# Minibinder variants against a Pseudomonadota plasmid stabilization protein

The target is a plasmid stabilization protein from Pseudomonadota.

Target sequence: MKPLRLSDEARIELLRETAYYESKREGAGKRFREAVAASFDLIRRFPAGGAPGPASTRRTKVRGFPFTVVYRDESAAVVVFAIAPDRHQPGYWLPRTD

Starting binder sequence: MSAADILEKIIEEAGLTAKQKVALLTLLLKAKRSGGKAIAKAIRKAFAEFYKKLKKESPEKAAIFKRVFAQ

Folding the sequences together gives this model.
């Protein structure tokens, strides 16, 4: 399996949302991270399985949380551009794909 | 070292609370949306703003934050 890499912005989003959930309830940050990790595992196993999107990206929902992993399957790695809130403006992450 | 690597180091070493992490990371995401040539300036402004708030809440954490950021 090729490696999965996060853009700086996706890393920041993952950290922020983890901290957000933990601030609401003890243990919720861990549950969020586990759900995101499961999505990353699914993406690495089946990179063509996500729903297609702009700039040759694909997207996979985070089970149990209102977030979507936006990624692109590249020759050397799967690159994650965003851990996008479902209610955010569609395509706000597009500049990260350049 | 990437900006995200530095950020993770700062968060870990300064011992930020969950609320402090959310505040810092929110400011940083906002700064990165500035785009183009303004990103570095916006990031420096976001760190300075966060430092002022952190210093009022915990001078000890603020000192660690400043030391790690200066590296």
């Amino acid at each position: 399996m090729k490696p999965l890499r996060l853009s700086d912005e996706a890393r920041i989003e993952l950290l922020r949302e983890t901290a957000y959930y933990e601030s609401k309830r003890e243990g919720a940050g861990k549950r969020f991270r586990e759900a995101v990790a499961a999505s990353f595992d699914l993406i690495r196993r089946f990179p063509a399985g996500g729903a297609p999107g702009p700039a040759s990206t694909r997207r996979t929902k985070v089970r149990g949380f209102p977030f979507t992993v936006v990624y692109r399957d590249e020759s050397a790695a799967v690159v994650v551009f965003a851990i996008a809130p479902d209610r955010h403006q569609p395509g706000y992450w597009l500049p990260r794909t350049d | 070292m990437s900006a995200a690597d530095i950020l993770e180091k700062i968060i870990e070493e300064a011992g930020l609370t969950a609320k402090q992490k959310v505040a810092l990371l929110t400011l940083l995401l906002k700064a990165k949306r500035s785009g183009g040539k303004a990103i570095a300036k916006a990031i420096r402004k976001a760190f300075a703003e966060f430092y002022k708030k952190l210093k009022k809440e915990s001078p000890e954490k603020a000192a660690i934050f400043k030391r790690v950021f200066a590296q």

All structures here are computer models, and every effect on binding is predicted from them rather than measured.

## T26E

My guess from the model is that T26E weakens binding. T26, on the binder's second helix, only grazes target R16, whereas glutamate lies against that arginine and forms a salt bridge. The new charge pair may not repay the cost of taking water away from a carboxylate. The starting sequence remains the working design.

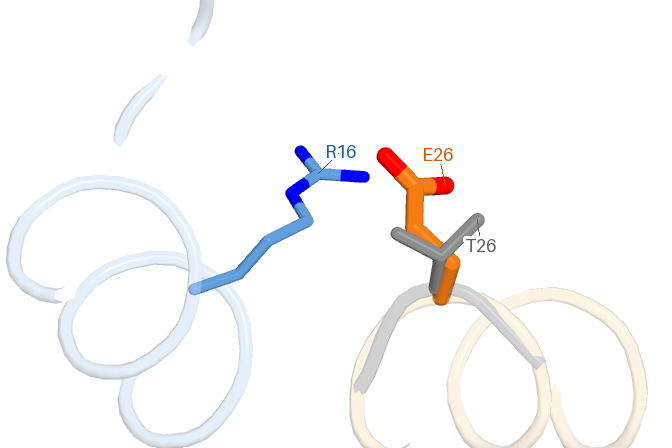
T26E beside target R16, with the old side chain gray, the new one orange and the target blue. Dashes in these pictures mark polar contacts in a single prediction; some don't hold up in repeat predictions, and the text doesn't count them.

## A3L and K32Q

I'd call A3L with K32Q a big predicted winner for binding the target. In the binder's first helix, A3 only brushes target D8, while leucine rests on target I12. In the second helix, Q32 gives up the lysine's salt bridge to target E9 and merely skims D8, E9 and I12.

Binder S2 and the A4 backbone also gain hydrogen bonds to target D8, although binder L25 leaves I12. Better anchoring of the first helix could explain the gain, but neither substitution is tested alone. Both enter the working design.

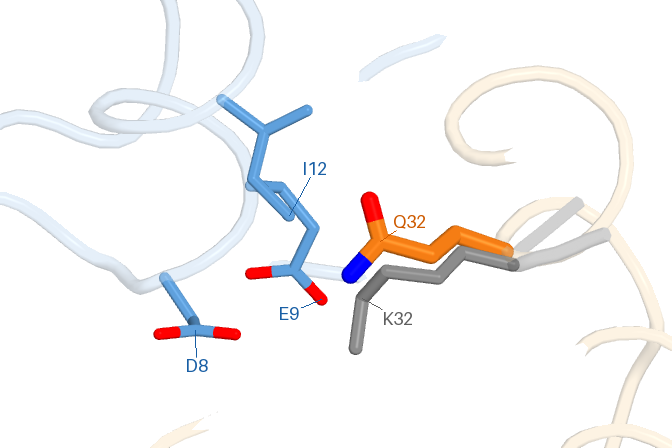
K32Q with target D8, E9 and I12.

## A18S and L25V

As far as predicted binding goes, A18S with L25V is highly detrimental. In the working design, binder A18 sits against target E22 and S23, and binder L25 against target L15 and R16. The mutant cannot be placed reliably. Valine's shorter reach and serine's polarity are both plausible causes, and neither is kept.

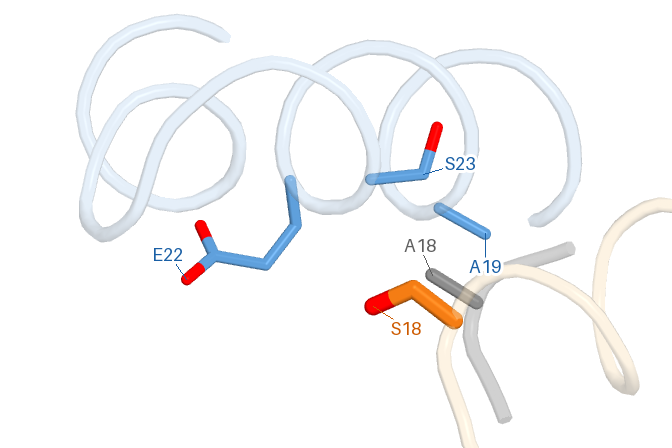
A18S with target A19, E22 and S23.

## L7K and A18L

According to the prediction, the L7K and A18L mutant binds far worse than the working design. It has no dependable bound structure. Lysine puts a charge where binder L7 covers the hydrophobic target I12, and leucine may overfill the space beside target E22 and S23.

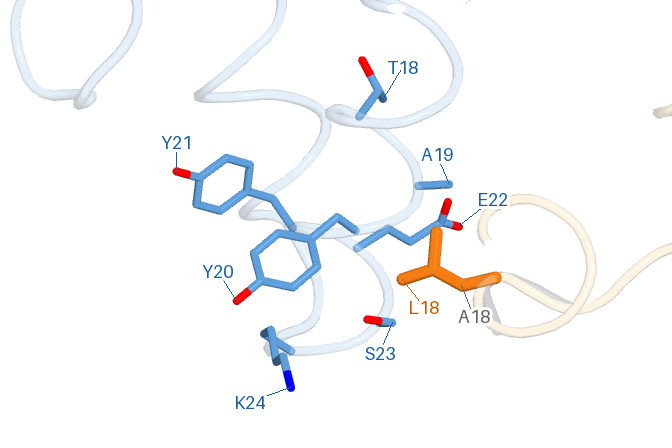
A18L overlaid on the working design's pose, with target residues T18 through K24.

## T26D and Q32K

My reading of the prediction is that T26D with Q32K weakens binding. Binder position 26 trades a hydrogen bond to target R16 for a salt bridge, and K32 restores the bridge to target E9. Binder L25 regains target I12, but the binder's A4 backbone loses its bond to target D8. As with T26E, added charge pairing brings no benefit, though either substitution could be responsible here. The working design stands.

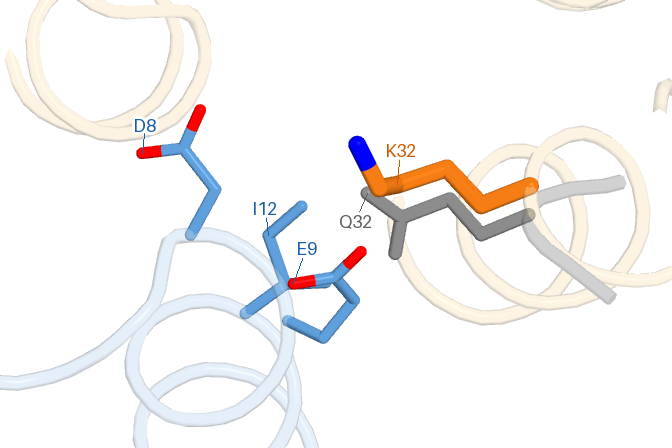
Q32K with target D8, E9 and I12.

## F69I

I'd call F69I a winner for modelled binding. Position 69 lies in the binder's fourth helix, and neither side chain keeps contact with the target, so the contacts do not explain the gain. An effect on the binder's own packing is possible. I69 is carried forward.

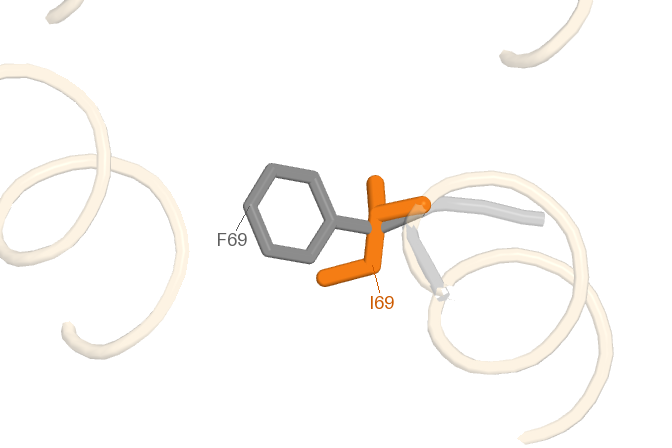
F69I, with no target residue near enough to draw.

## A18G and L29F

For binding the target, A18G with L29F is predicted to be very detrimental. Glycine loses the alanine's contact with target E22 and S23. Binder L29 nestles among target I12, E13 and R16, whereas phenylalanine only grazes R16.

The binder's hydrogen bonds from S2 and A4 to target D8 also vanish, as does the contact between binder V22 and target Y20. Such scattered losses suggest that the whole binder sits less well, perhaps through a more flexible helix or an ill-fitting ring. Both substitutions are dropped.

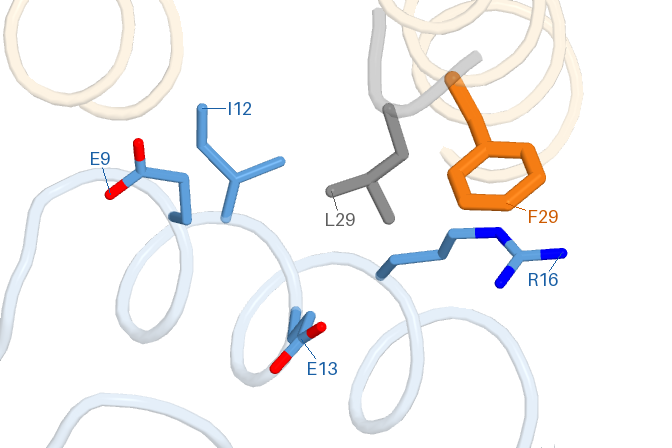
L29F with target E9, I12, E13 and R16.

## L3K and L25D

The prediction has the L3K and L25D mutant binding far worse than the working design. Binder L3 normally covers target I12, and binder L25 meets target L15 and R16. No convincing complex emerges once both are charged. Aspartate might seem a partner for R16, but this site probably wants hydrocarbon against L15 and the arginine's nonpolar stem.

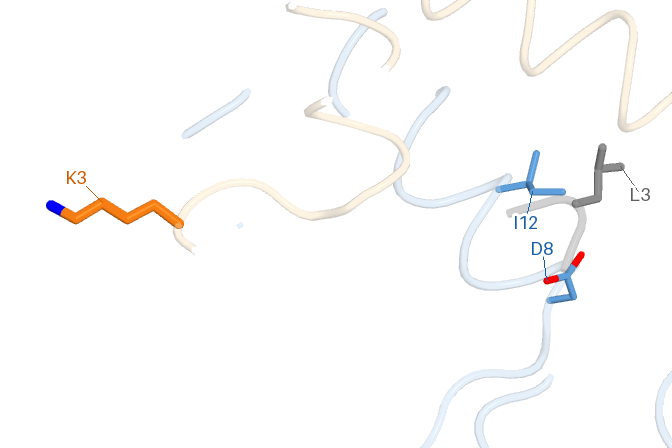
L3K overlaid on the working design's pose, with target D8 and I12.

## I69V

Going by the model, my guess is that I69V leaves binding about unchanged. Neither residue has a lasting contact with the target, and this binder position appears to tolerate the slightly smaller branched side chain. The working design keeps I69.

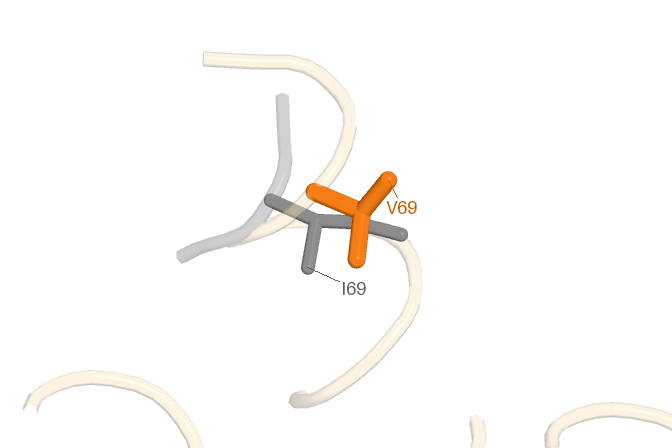
I69V, with no target residue close enough to show.

## V22A

I'd call V22A a heavy loser for predicted binding. Valine on the binder's second helix spans target A19 and Y20, while alanine reaches only A19. The bond from the binder's A4 backbone to target D8 is lost too. This lone substitution shows that V22 matters in the model, probably because its methyl groups extend the hydrophobic contact to the tyrosine. V22 stays.

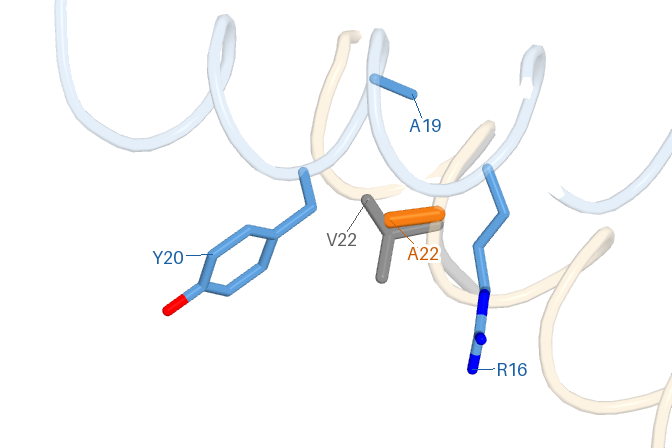
V22A with target R16, A19 and Y20.

## D5N and L25K

As far as computed binding goes, D5N with L25K is strongly detrimental. The mutant's placement is uncertain. Asparagine removes the charge that binder D5 pairs with target R11, and lysine brings a positive charge to the leucine's site against target L15 and R16. Either could do harm, and neither is retained.

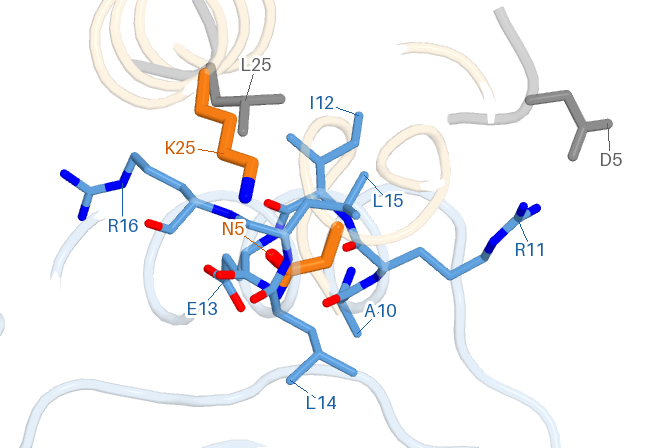
L25K and D5N overlaid on the working design's pose, with target residues A10 through R16.

## A4R and K21V

According to the prediction, the A4R and K21V mutant binds much worse than the working design. Binder A4 fits against target R11 and I12 while its backbone bonds to D8, and binder K21 leans on target A19. The mutant has no trustworthy pose. Arginine may crowd the alanine's site and repel target R11, while valine is less suited to a helix than lysine.

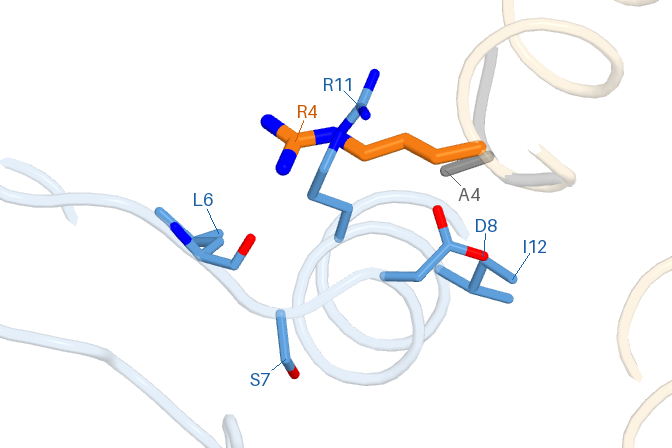
A4R overlaid on the working design's pose, with target L6, S7, D8, R11 and I12.

## S2D and A18T

I expect from the model that S2D with A18T greatly weakens binding. S2, in the binder's opening loop, hydrogen-bonds to target D8, so aspartate would set acid against acid. Threonine adds a polar branch where binder A18 meets target E22 and S23. Without a reliable complex, both explanations remain inferences. The working design is unchanged.

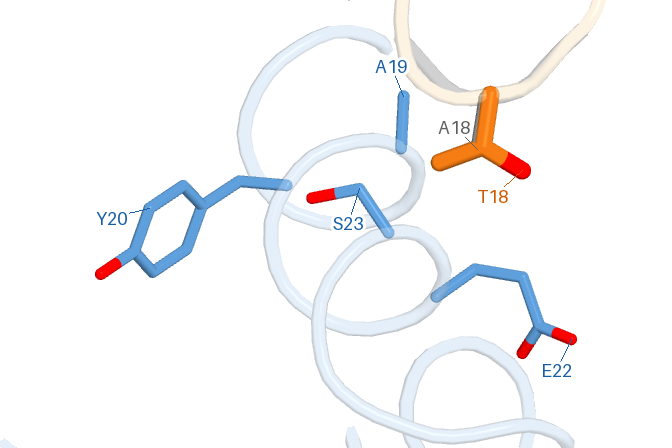
A18T overlaid on the working design's pose, with target A19, Y20, E22 and S23.

## K41P and I43S

I'd call K41P with I43S a major loser for modelled binding. Both positions lie in the binder's third helix, without sustained target contact before or after. Yet binder R33 now comes close to the similarly charged target R96, and binder A4 loses its backbone bond to target D8. A helix-breaking proline and the loss of a hydrophobic side chain may distort the fold that supports the interface. Neither is kept.

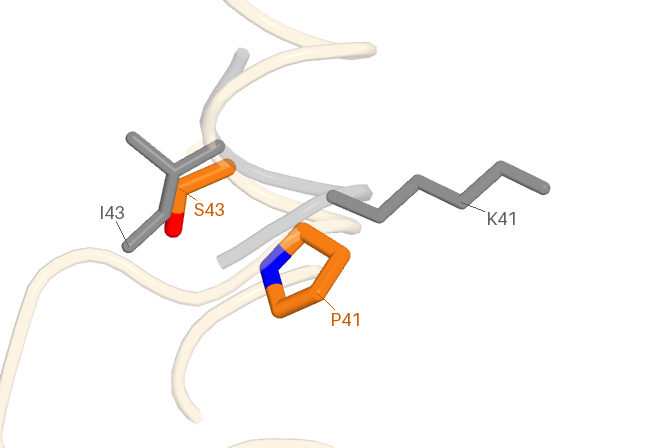
K41P and I43S, with no target residue within drawing range.

## E8L and V22I

Where binding is concerned, E8L with V22I is predicted to be severely detrimental. Leucine might preserve binder E8's contact with target L15, but it cannot form the salt bridge to target R11. Isoleucine may be too large for the valine's place on target A19 and Y20. The mutant's pose is too uncertain to check either idea, and it is set aside.

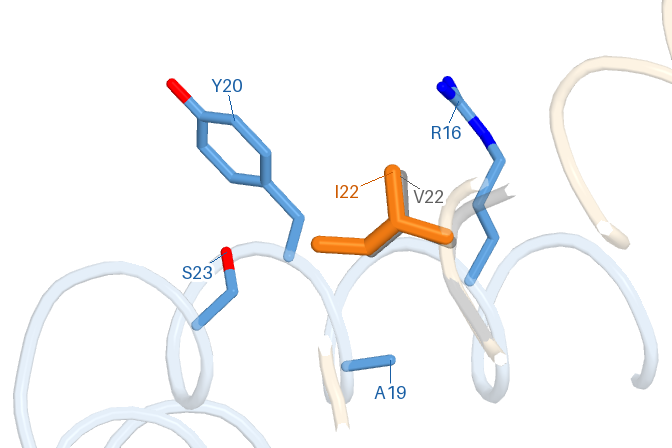
V22I overlaid on the working design's pose, with target R16, A19, Y20 and S23.

## A4Y and L29N

The A4Y and L29N mutant is computed to bind far worse than the working design. It finds no well-defined position on the target. Tyrosine probably overfills the alanine's space by target D8, R11 and I12, while asparagine puts a polar amide where leucine covers target I12, E13 and R16.

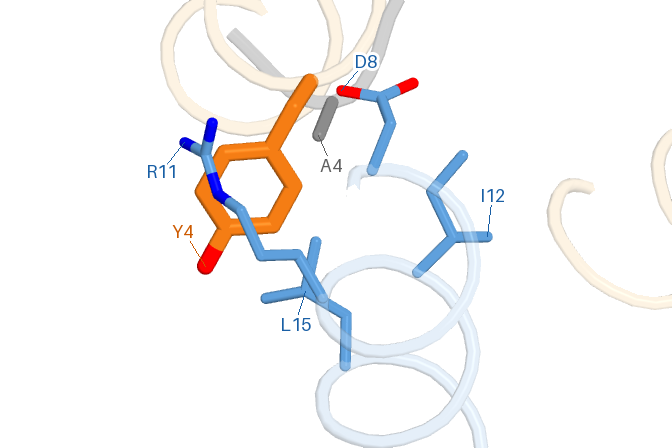
A4Y overlaid on the working design's pose, with target D8, R11, I12 and L15.

## K21T and L28V

My guess, based on the prediction, is that K21T with L28V strengthens binding. On the binder's second helix, threonine keeps the lysine's contact with target A19. Binder L28 has no persistent target contact, but V28 settles against target I12, and binder L25 regains I12 as well. Fuller burial of that isoleucine is a plausible reason, although the substitutions are not tested separately. Both are carried forward.

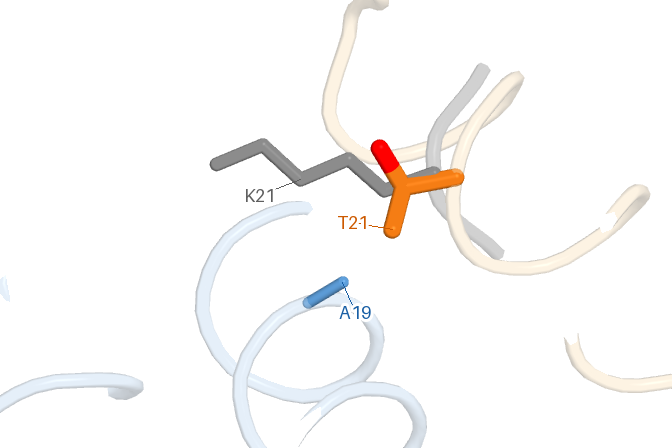
K21T with target A19.

## A3L, K21T, L28V, K32Q and F69I together

The best design overall combines these substitutions. It ranks far above the start, and its interface is predicted with confidence.

Final sequence: MSLADILEKIIEEAGLTAKQTVALLTLVLKAQRSGGKAIAKAIRKAFAEFYKKLKKESPEKAAIFKRVIAQ

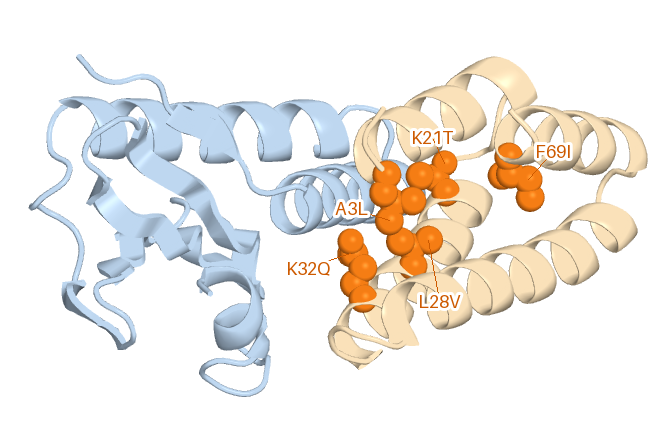
The final complex, with the target pale blue, the binder pale orange and side chains that differ from the start as orange spheres.

## What this target wants from a binder

The predictions favor aliphatic side chains around target I12, supplied by binder L3, L7, L25, V28 and L29. Further along the target helix, they favor valine at binder position 22 against A19 and Y20, with binder T21 also meeting A19. Alanine is the safest choice at binder positions 4 and 18, although every replacement there comes with a second substitution.

The favored polar contacts run from binder S2 and the A4 backbone to target D8, from binder S2 and the acidic D5 and E8 to target R11, and from the neutral binder T26 to target R16. A salt bridge to target E9 appears dispensable. Away from the interface, isoleucine or valine is preferred to phenylalanine at binder position 69.

The models argue against shrinking binder V22 or placing an acid at position 26. On the less direct evidence of paired substitutions, they also disfavor charged or polar replacements for the interface leucines, bulk at positions 4 and 18, and changes likely to disrupt the third helix.